Client: Which surface of the target does the binder cover?

Consultant: It covers the N-terminal helix and neighboring strands, a largely hydrophobic patch edged with charges, on a PAS domain S-box protein from Flavobacteriaceae bacterium HL-DH10. The complexes are computed models, so every structure and outcome is predicted, not measured.

Client: Here is the target: MFQQDQEIFNILLETVSEGVIIADSHQRIMETNTSAETIFGYTKKEFLNKKLNYLTPSNYHTSHSLYLKKLIQIGKRRKLGKALDIFALKKNGTIFPIEVELNPFTIHNKTYVMVVFKDVSEKKRLKKT

And the starting minibinder: MKERERELARELLKQMGKTRTVLLEFIFEVKISLKRGFSLEEIKEDVKKNKPKWHKQVPKDREKVDKFIKDFFEVYELLQQ

This is the structural model for those sequences.
Amino acid sequence: MFQQDQEIFNILLETVSEGVIIADSHQRIMETNTSAETIFGYTKKEFLNKKLNYLTPSNYHTSHSLYLKKLIQIGKRRKLGKALDIFALKKNGTIFPIEVELNPFTIHNKTYVMVVFKDVSEKKRLKKT
Amino acid sequence: MKERERELARELLKQMGKTRTVLLEFIFEVKISLKRGFSLEEIKEDVKKNKPKWHKQVPKDREKVDKFIKDFFEVYELLQQ
Repeated sequence: MFQQDQEIFNILLETVSEGVIIADSHQRIMETNTSAETIFGYTKKEFLNKKLNYLTPSNYHTSHSLYLKKLIQIGKRRKLGKALDIFALKKNGTIFPIEVELNPFTIHNKTYVMVVFKDVSEKKRLKKT
Repeated sequence: MKERERELARELLKQMGKTRTVLLEFIFEVKISLKRGFSLEEIKEDVKKNKPKWHKQVPKDREKVDKFIKDFFEVYELLQQ
């Protein structure tokens, strides 16, 4: 029967081509969709309780964490990766370009960040030499 | 086959268009609230309080957001039966 309140979420979230990751105010990953899992090469279980920094090249970890703290404090949506290249790190060590939108939101005084992103490797590859 | 679930989800997906980020935020707020043990009634009240922020983000598509939220809860409640 229907009993799975997860079924509608799975259907809706799995048909979105963008990757989606939800992190808490300490940047710990709490939710992912299947697109995010495919793009990064992590299972949901491997994602959970990792921090967002784990998904960025290590030389950007400090600046990335500081930026996210400020984003959460201000509560403003931000889009990154269009004008300046932003990079992410797959489980297999591959560094790839992303376009990302950061969306802080609050539920009963707890703040989260929804990260919506696209792998733009193909778009960058199609640029002329 | 899960024909009714696909049809309902397909209808909801058609509404996601260019208001997609706002609607994804709504979907995850509901999902996270359920995981934290909030009742559906509490979640609906929180969503009502959050509508102004979503309307500001997509001022030309306020009615589409309101329709999606209404339709989402109708579908969700049908699936609970």

Each round alters the reference, the best binder so far. What does glutamate 5 to histidine do?

Consultant: The calculation is essentially indifferent. The glutamate only grazes target Glu7, and histidine finds no lasting partner. Only improvements carry forward, so the reference stays.

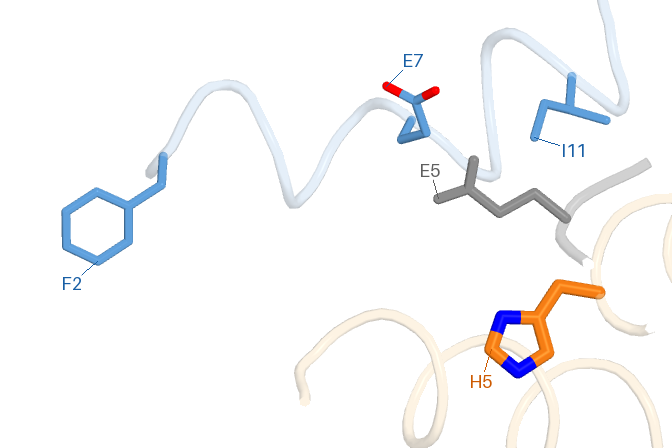
Glutamate 5 to histidine near target Phe2, Glu7 and Ile11, with the old side chain gray, the new orange and target residues blue. These views use one predicted model apiece and draw its polar contacts as dashes; some don't hold up in repeat predictions, and the text doesn't count them.

Client: And phenylalanine 38 to glycine?

Consultant: That is expected to be a weaker binder. The ring, in a binder loop, rests against target His108. Glycine gives up that contact and may also loosen the loop.

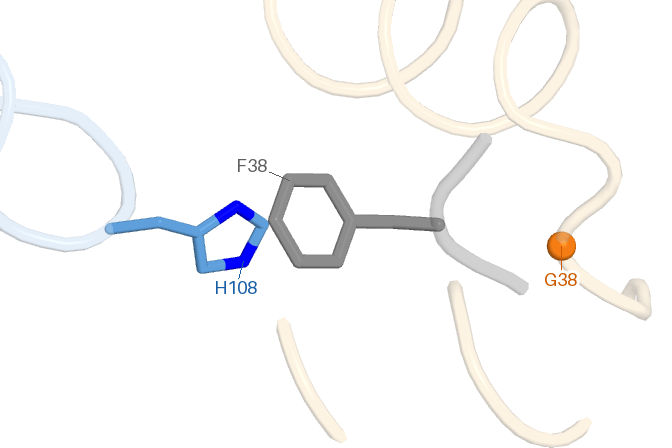
Phenylalanine 38 to glycine beside target His108.

Client: Serine 33 to alanine, phenylalanine 38 to methionine and glutamine 57 to glutamate?

Consultant: The calculation disfavors them. Alanine and methionine both meet target Ile107, and glutamate forms a salt bridge with target Arg77. However, the binder's second helix loses other contacts with the strands, perhaps outweighing those gains.

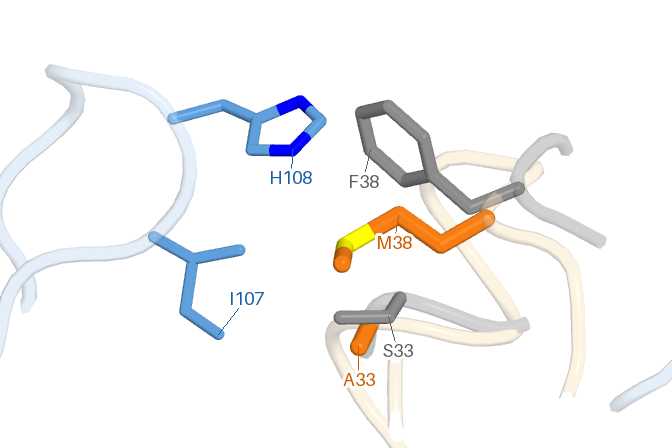
Phenylalanine 38 to methionine and serine 33 to alanine near target Ile107 and His108.

Client: Isoleucine 27 to leucine, arginine 36 to isoleucine and leucine 78 to tyrosine?

Consultant: Weaker binding is expected. Position 27 loses target Phe9, and isoleucine cannot replace arginine's hydrogen bonds to the target's Tyr112 and Ile107 backbone. Either loss could matter. Position 78 has no stable contact before or after.

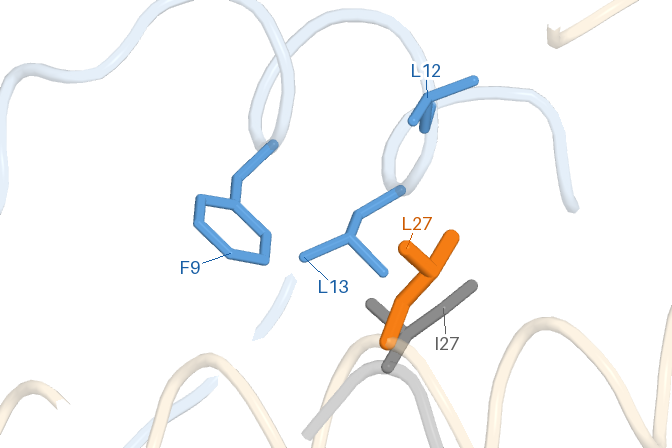
Isoleucine 27 to leucine near target Phe9, Leu12 and Leu13.

Client: What about alanine 9 to leucine?

Consultant: Predicted binding is about the same. The larger side chain, on the first helix, keeps target Ile11 and adds Ile8, so extra contact need not bring a gain.

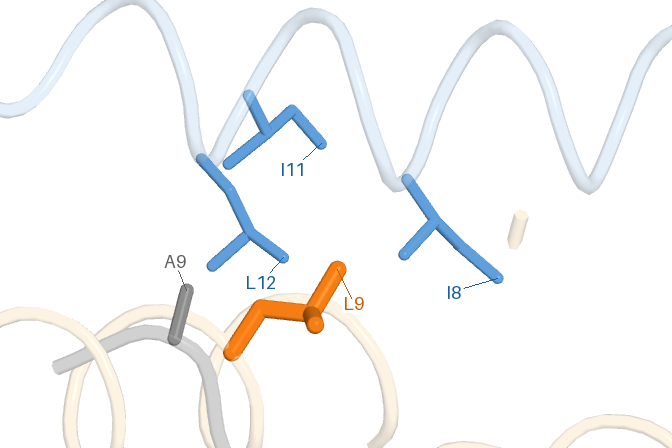
Alanine 9 to leucine near target Ile8, Ile11 and Leu12.

Client: Lysine 35 to glutamate?

Consultant: This substitution is disfavored by the calculation. The salt bridge to target Glu31 disappears, and a negative charge probably suits that acidic neighbor poorly.

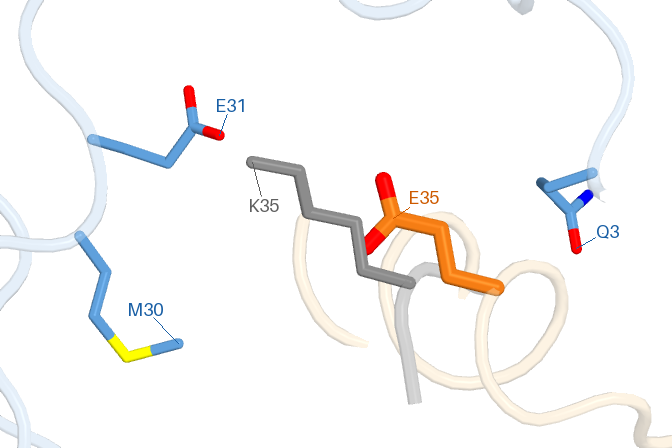
Lysine 35 to glutamate near target Gln3, Met30 and Glu31.

Client: Arginine 20 to tyrosine, phenylalanine 28 to tyrosine and valine 75 to methionine?

Consultant: They come out roughly level in the calculation. The binder shifts, and position 20 trades its salt bridge with target Glu18 for a hydrogen bond. Position 28 exchanges target Leu13 and Val20 for Phe9, Phe105 and Ile107, while position 75 loses target Ile8. Gains and losses may cancel.

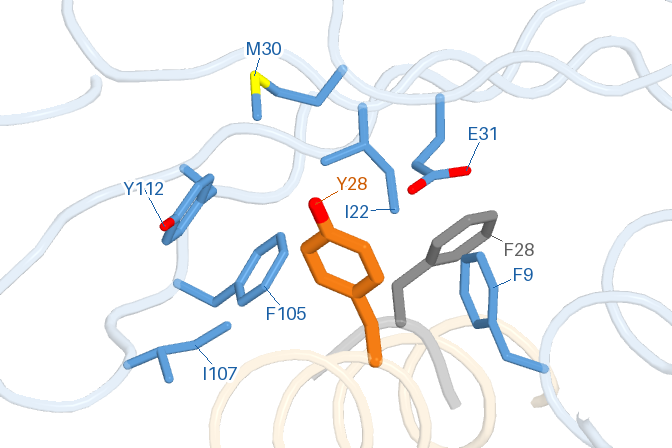
Phenylalanine 28 to tyrosine near target Phe9, Ile22, Glu31, Phe105 and Ile107.

Client: Phenylalanine 28 to arginine, glutamine 57 to isoleucine and phenylalanine 72 to leucine?

Consultant: This is expected to be a far weaker binder. It cannot be placed reliably, so its contacts are unknown. Burying a charge near target Leu13, Val20 and Ile22 could be costly, but so could disturbing position 57 against target Arg77 or position 72 against the target helix.

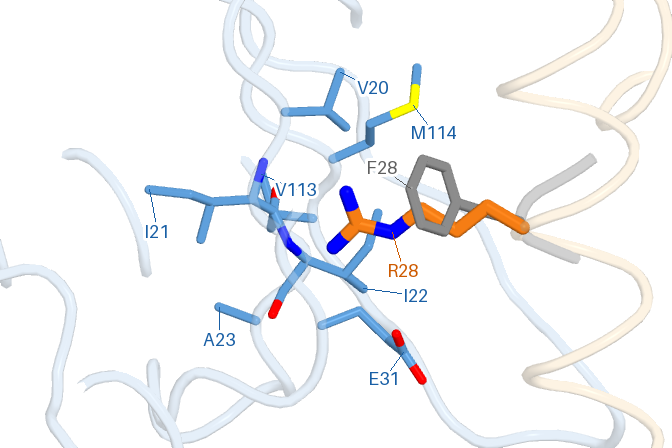
Phenylalanine 28 to arginine, overlaid on the earlier pose, near target Val20, Ile22, Glu31 and Met114.

Client: And phenylalanine 28 to valine alone?

Consultant: The calculation favors it, making it the new reference. Valine keeps target Ile22 and exchanges Leu13, Val20 and Glu31 for Phe105 and Met114. A compact hydrophobic side chain may seat the second helix more comfortably on the strands.

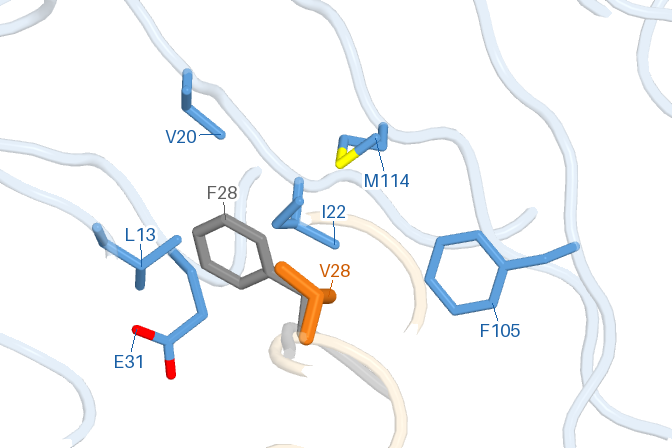
Phenylalanine 28 to valine near target Leu13, Ile22, Phe105 and Met114.

Client: Glutamate 25 to arginine, lysine 31 to arginine and leucine 79 to proline?

Consultant: A stronger binder is expected, and all three join Val28 in the reference. Position 25 still only skims the strands, and position 31 keeps target Phe9 and the salt bridge to Glu31. Proline releases target Ile8, while the binder's first helix rearranges its contacts, making new ones with target Ile11, Thr15 and Val16. This round alone cannot assign credit.

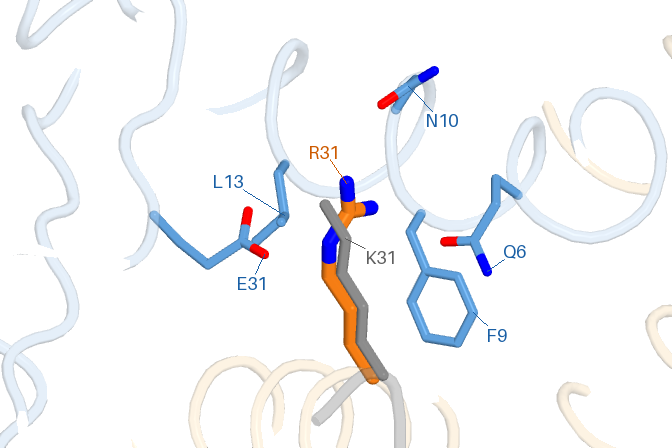
Lysine 31 to arginine near target Phe9 and Glu31.

Client: Arginine 25 to tyrosine, arginine 31 to glutamine and leucine 34 to phenylalanine?

Consultant: They are strongly disfavored by the calculation. Tyrosine settles against target Asn103 and Met114, and position 34 keeps target Phe9. But glutamine loses the salt bridge to target Glu31, and binder Thr21 loses its hydrogen bond to target Glu101, both plausible costs.

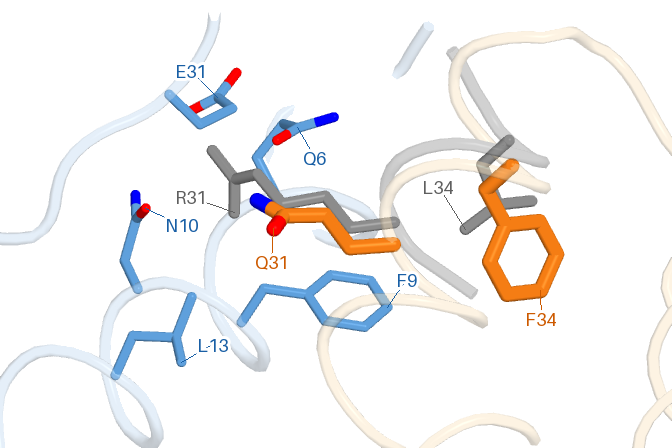
Arginine 31 to glutamine and leucine 34 to phenylalanine near target Phe9 and Glu31.

Client: Lysine 2 to histidine, arginine 25 to phenylalanine and arginine 36 to tyrosine?

Consultant: Binding is expected to weaken. The binder shifts and all three rings find contacts, but position 2 loses its salt bridge to target Glu7, and position 36 its hydrogen bonds to target Ile107 and Tyr112. The added packing and a backbone hydrogen bond to target His108 apparently fail to compensate.

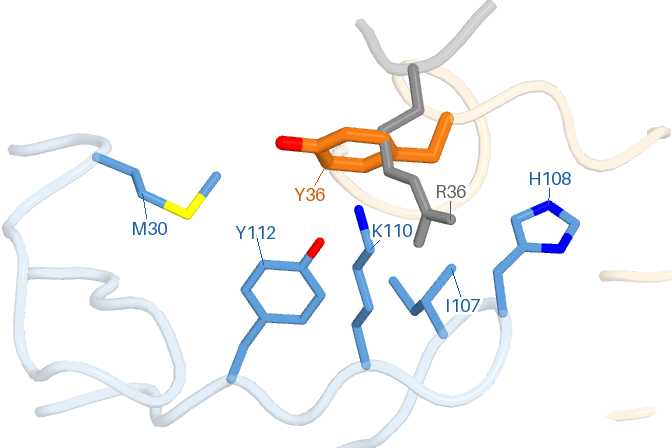
Arginine 36 to tyrosine near target Ile107, His108, Lys110 and Tyr112.

Client: What about returning proline 79 to leucine?

Consultant: The calculation strongly disfavors that. Leucine regains target Ile8, but the first helix loses its recently acquired contacts with target Ile11, Thr15 and Val16. This isolates a contribution from proline, which has no persistent target contact and may act by letting that helix settle differently.

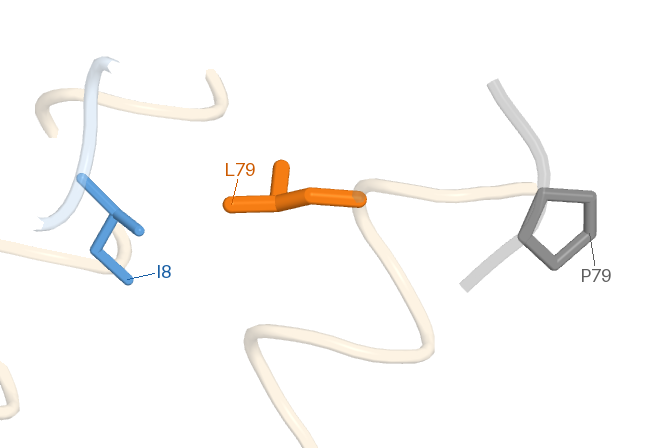
Proline 79 to leucine near target Ile8, with the old binder overlaid on the new pose.

Client: Leucine 13 to glutamine, aspartate 46 to glutamate and tyrosine 76 to aspartate?

Consultant: That makes for a weaker predicted binder. Position 13 loses target Val16, and position 46 its hydrogen bond to target His108. Position 76 moves from brushing the target helix to touching target Met1. The individual costs cannot be separated.

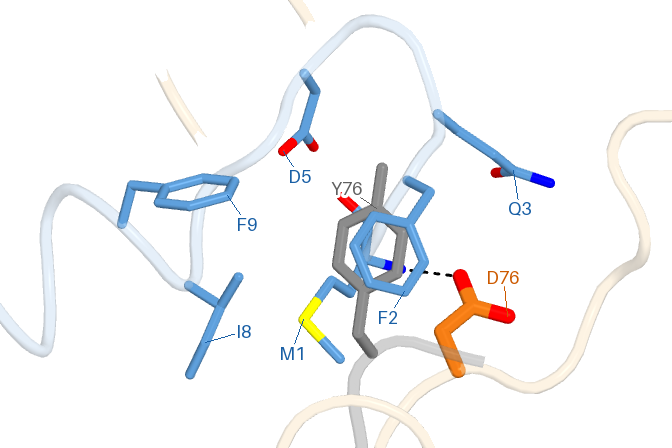
Tyrosine 76 to aspartate near target Met1, Asp5, Ile8 and Phe9.

Client: Glutamate 5 to phenylalanine, glutamate 29 to lysine and lysine 35 to valine?

Consultant: Much weaker binding is expected. Position 5 keeps target Ile8 and Ile11, and position 29 moves from target Phe105 to Thr106 and Ile107. Valine forfeits the salt bridge to target Glu31, and binder Asp46 parts from target His108, so lost polar pairings may be responsible.

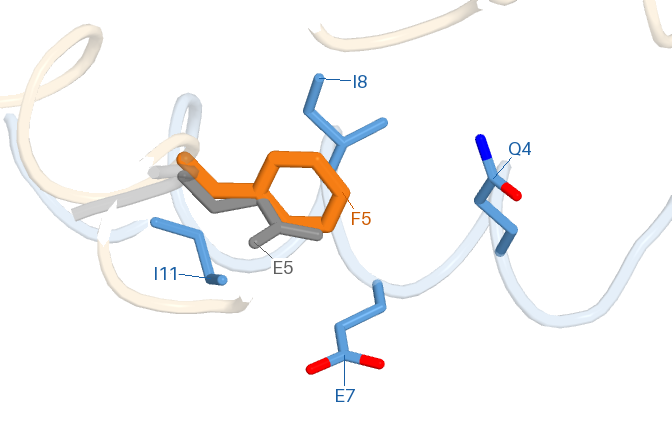
Glutamate 5 to phenylalanine near target Gln4, Glu7, Ile8 and Ile11.

Client: Leucine 8 to glutamine?

Consultant: It is heavily disfavored by the calculation. Leucine lies against target Ile8, whereas polar glutamine finds no regular partner, and the first helix rearranges its contacts. That hydrophobic pairing probably helps position the helix.

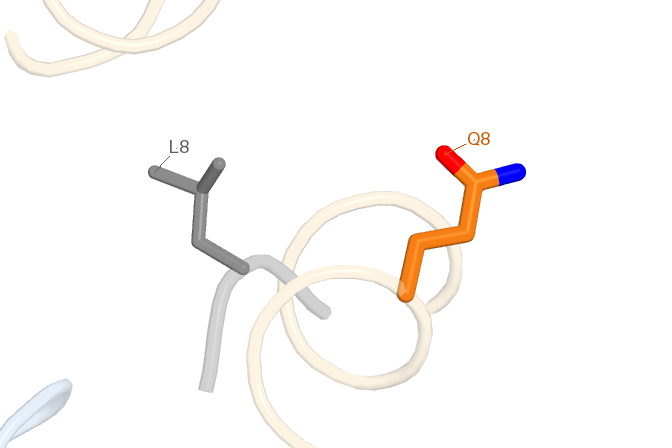
Leucine 8 to glutamine, with the old binder overlaid on the new pose and no target residue near enough to draw.

Client: Lysine 2 to arginine, arginine 31 to tyrosine and isoleucine 32 to alanine?

Consultant: The calculation disfavors this set. Tyrosine reaches target Phe2 and Gln3, but the salt bridges from positions 2 and 31 to target Glu7 and Glu31 vanish. Alanine also seems too short to fill isoleucine's place against target Ile107 and Tyr112.

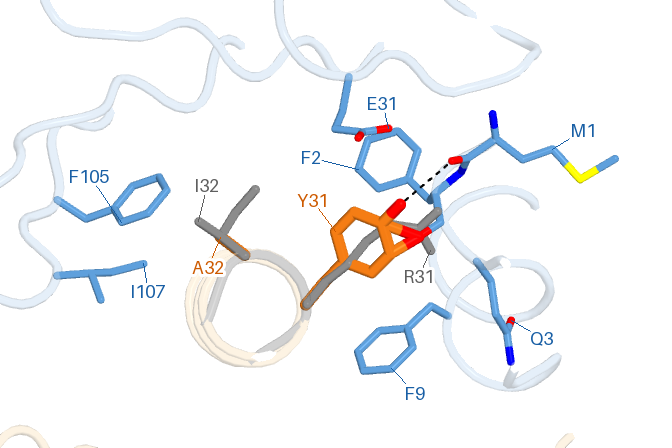
Arginine 31 to tyrosine and isoleucine 32 to alanine near target Phe2, Phe9, Glu31 and Ile107.

Client: Glycine 17 to lysine?

Consultant: Expected binding hardly changes. This loop position goes from no sustained contact to brushing target Glu18. Binder Thr21 loses target Glu101, which suggests that pairing is dispensable here.

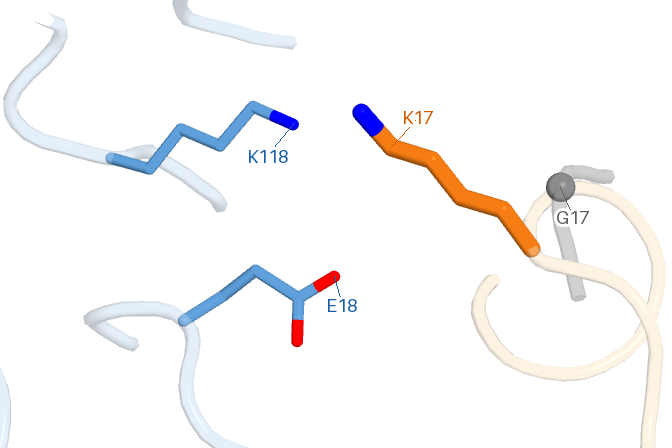
Glycine 17 to lysine near target Glu18 and Lys118.

Client: Leucine 24 to tryptophan, arginine 31 to methionine and tyrosine 76 to threonine?

Consultant: A far weaker binder is expected. Tryptophan adds target Leu12 and Leu13, and threonine meets target Ile8, but methionine cannot form a salt bridge with target Glu31. The lost charge or tryptophan's bulk could be to blame.

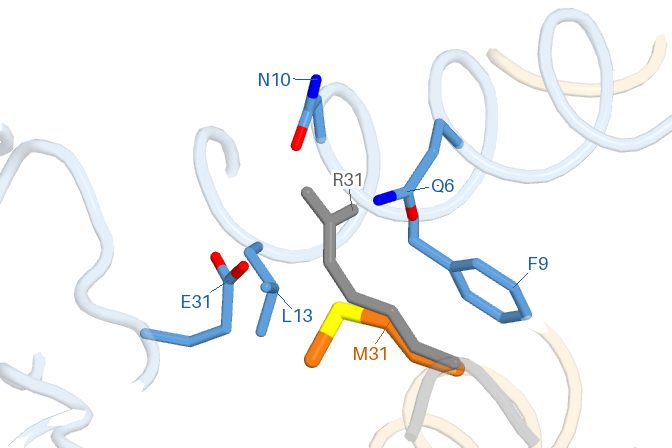
Arginine 31 to methionine near target Phe9, Leu13 and Glu31.

Client: Which design is best overall?

Consultant: The reference carrying Arg25, Val28, Arg31 and Pro79, which is expected to bind far more strongly than the start: MKERERELARELLKQMGKTRTVLLRFIVEVRISLKRGFSLEEIKEDVKKNKPKWHKQVPKDREKVDKFIKDFFEVYELPQQ

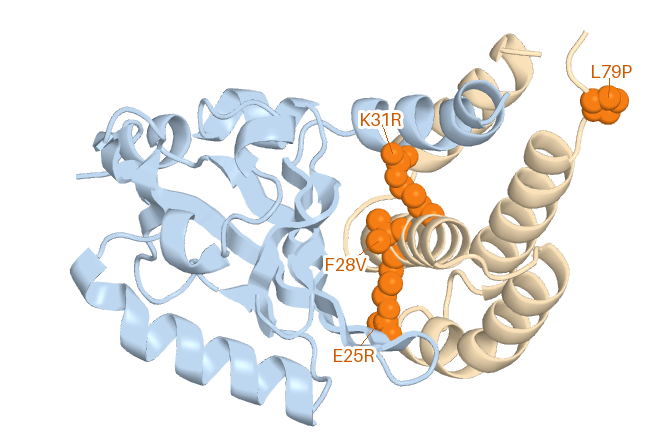
The final complex, with the target pale blue, the binder pale orange and side chains differing from the start as orange spheres.

Client: So what does this target want from a binder?

Consultant: The predictions favor a hydrophobic center with polar partners around it. Binder Leu8, Leu12, Leu13, Ile27 and Phe72 cover the target helix, while Leu24, a compact Val28 and Ile32 meet the strands. Around them, the favored design has positive side chains at 31 and 35 for target Glu31, arginine at 36 for hydrogen bonds to target Ile107 and Tyr112, and binder Phe38 and Asp46 against target His108.

Single substitutions give the clearest support for binder Leu8, Val28, Lys35, Phe38 and Pro79; the rest is inferred from contacts and combined changes. The predictions argue against glutamine at 8, a negative charge at 35, glycine at 38, leucine at 79, and combinations that trade the salt bridges with target Glu31 for more packing.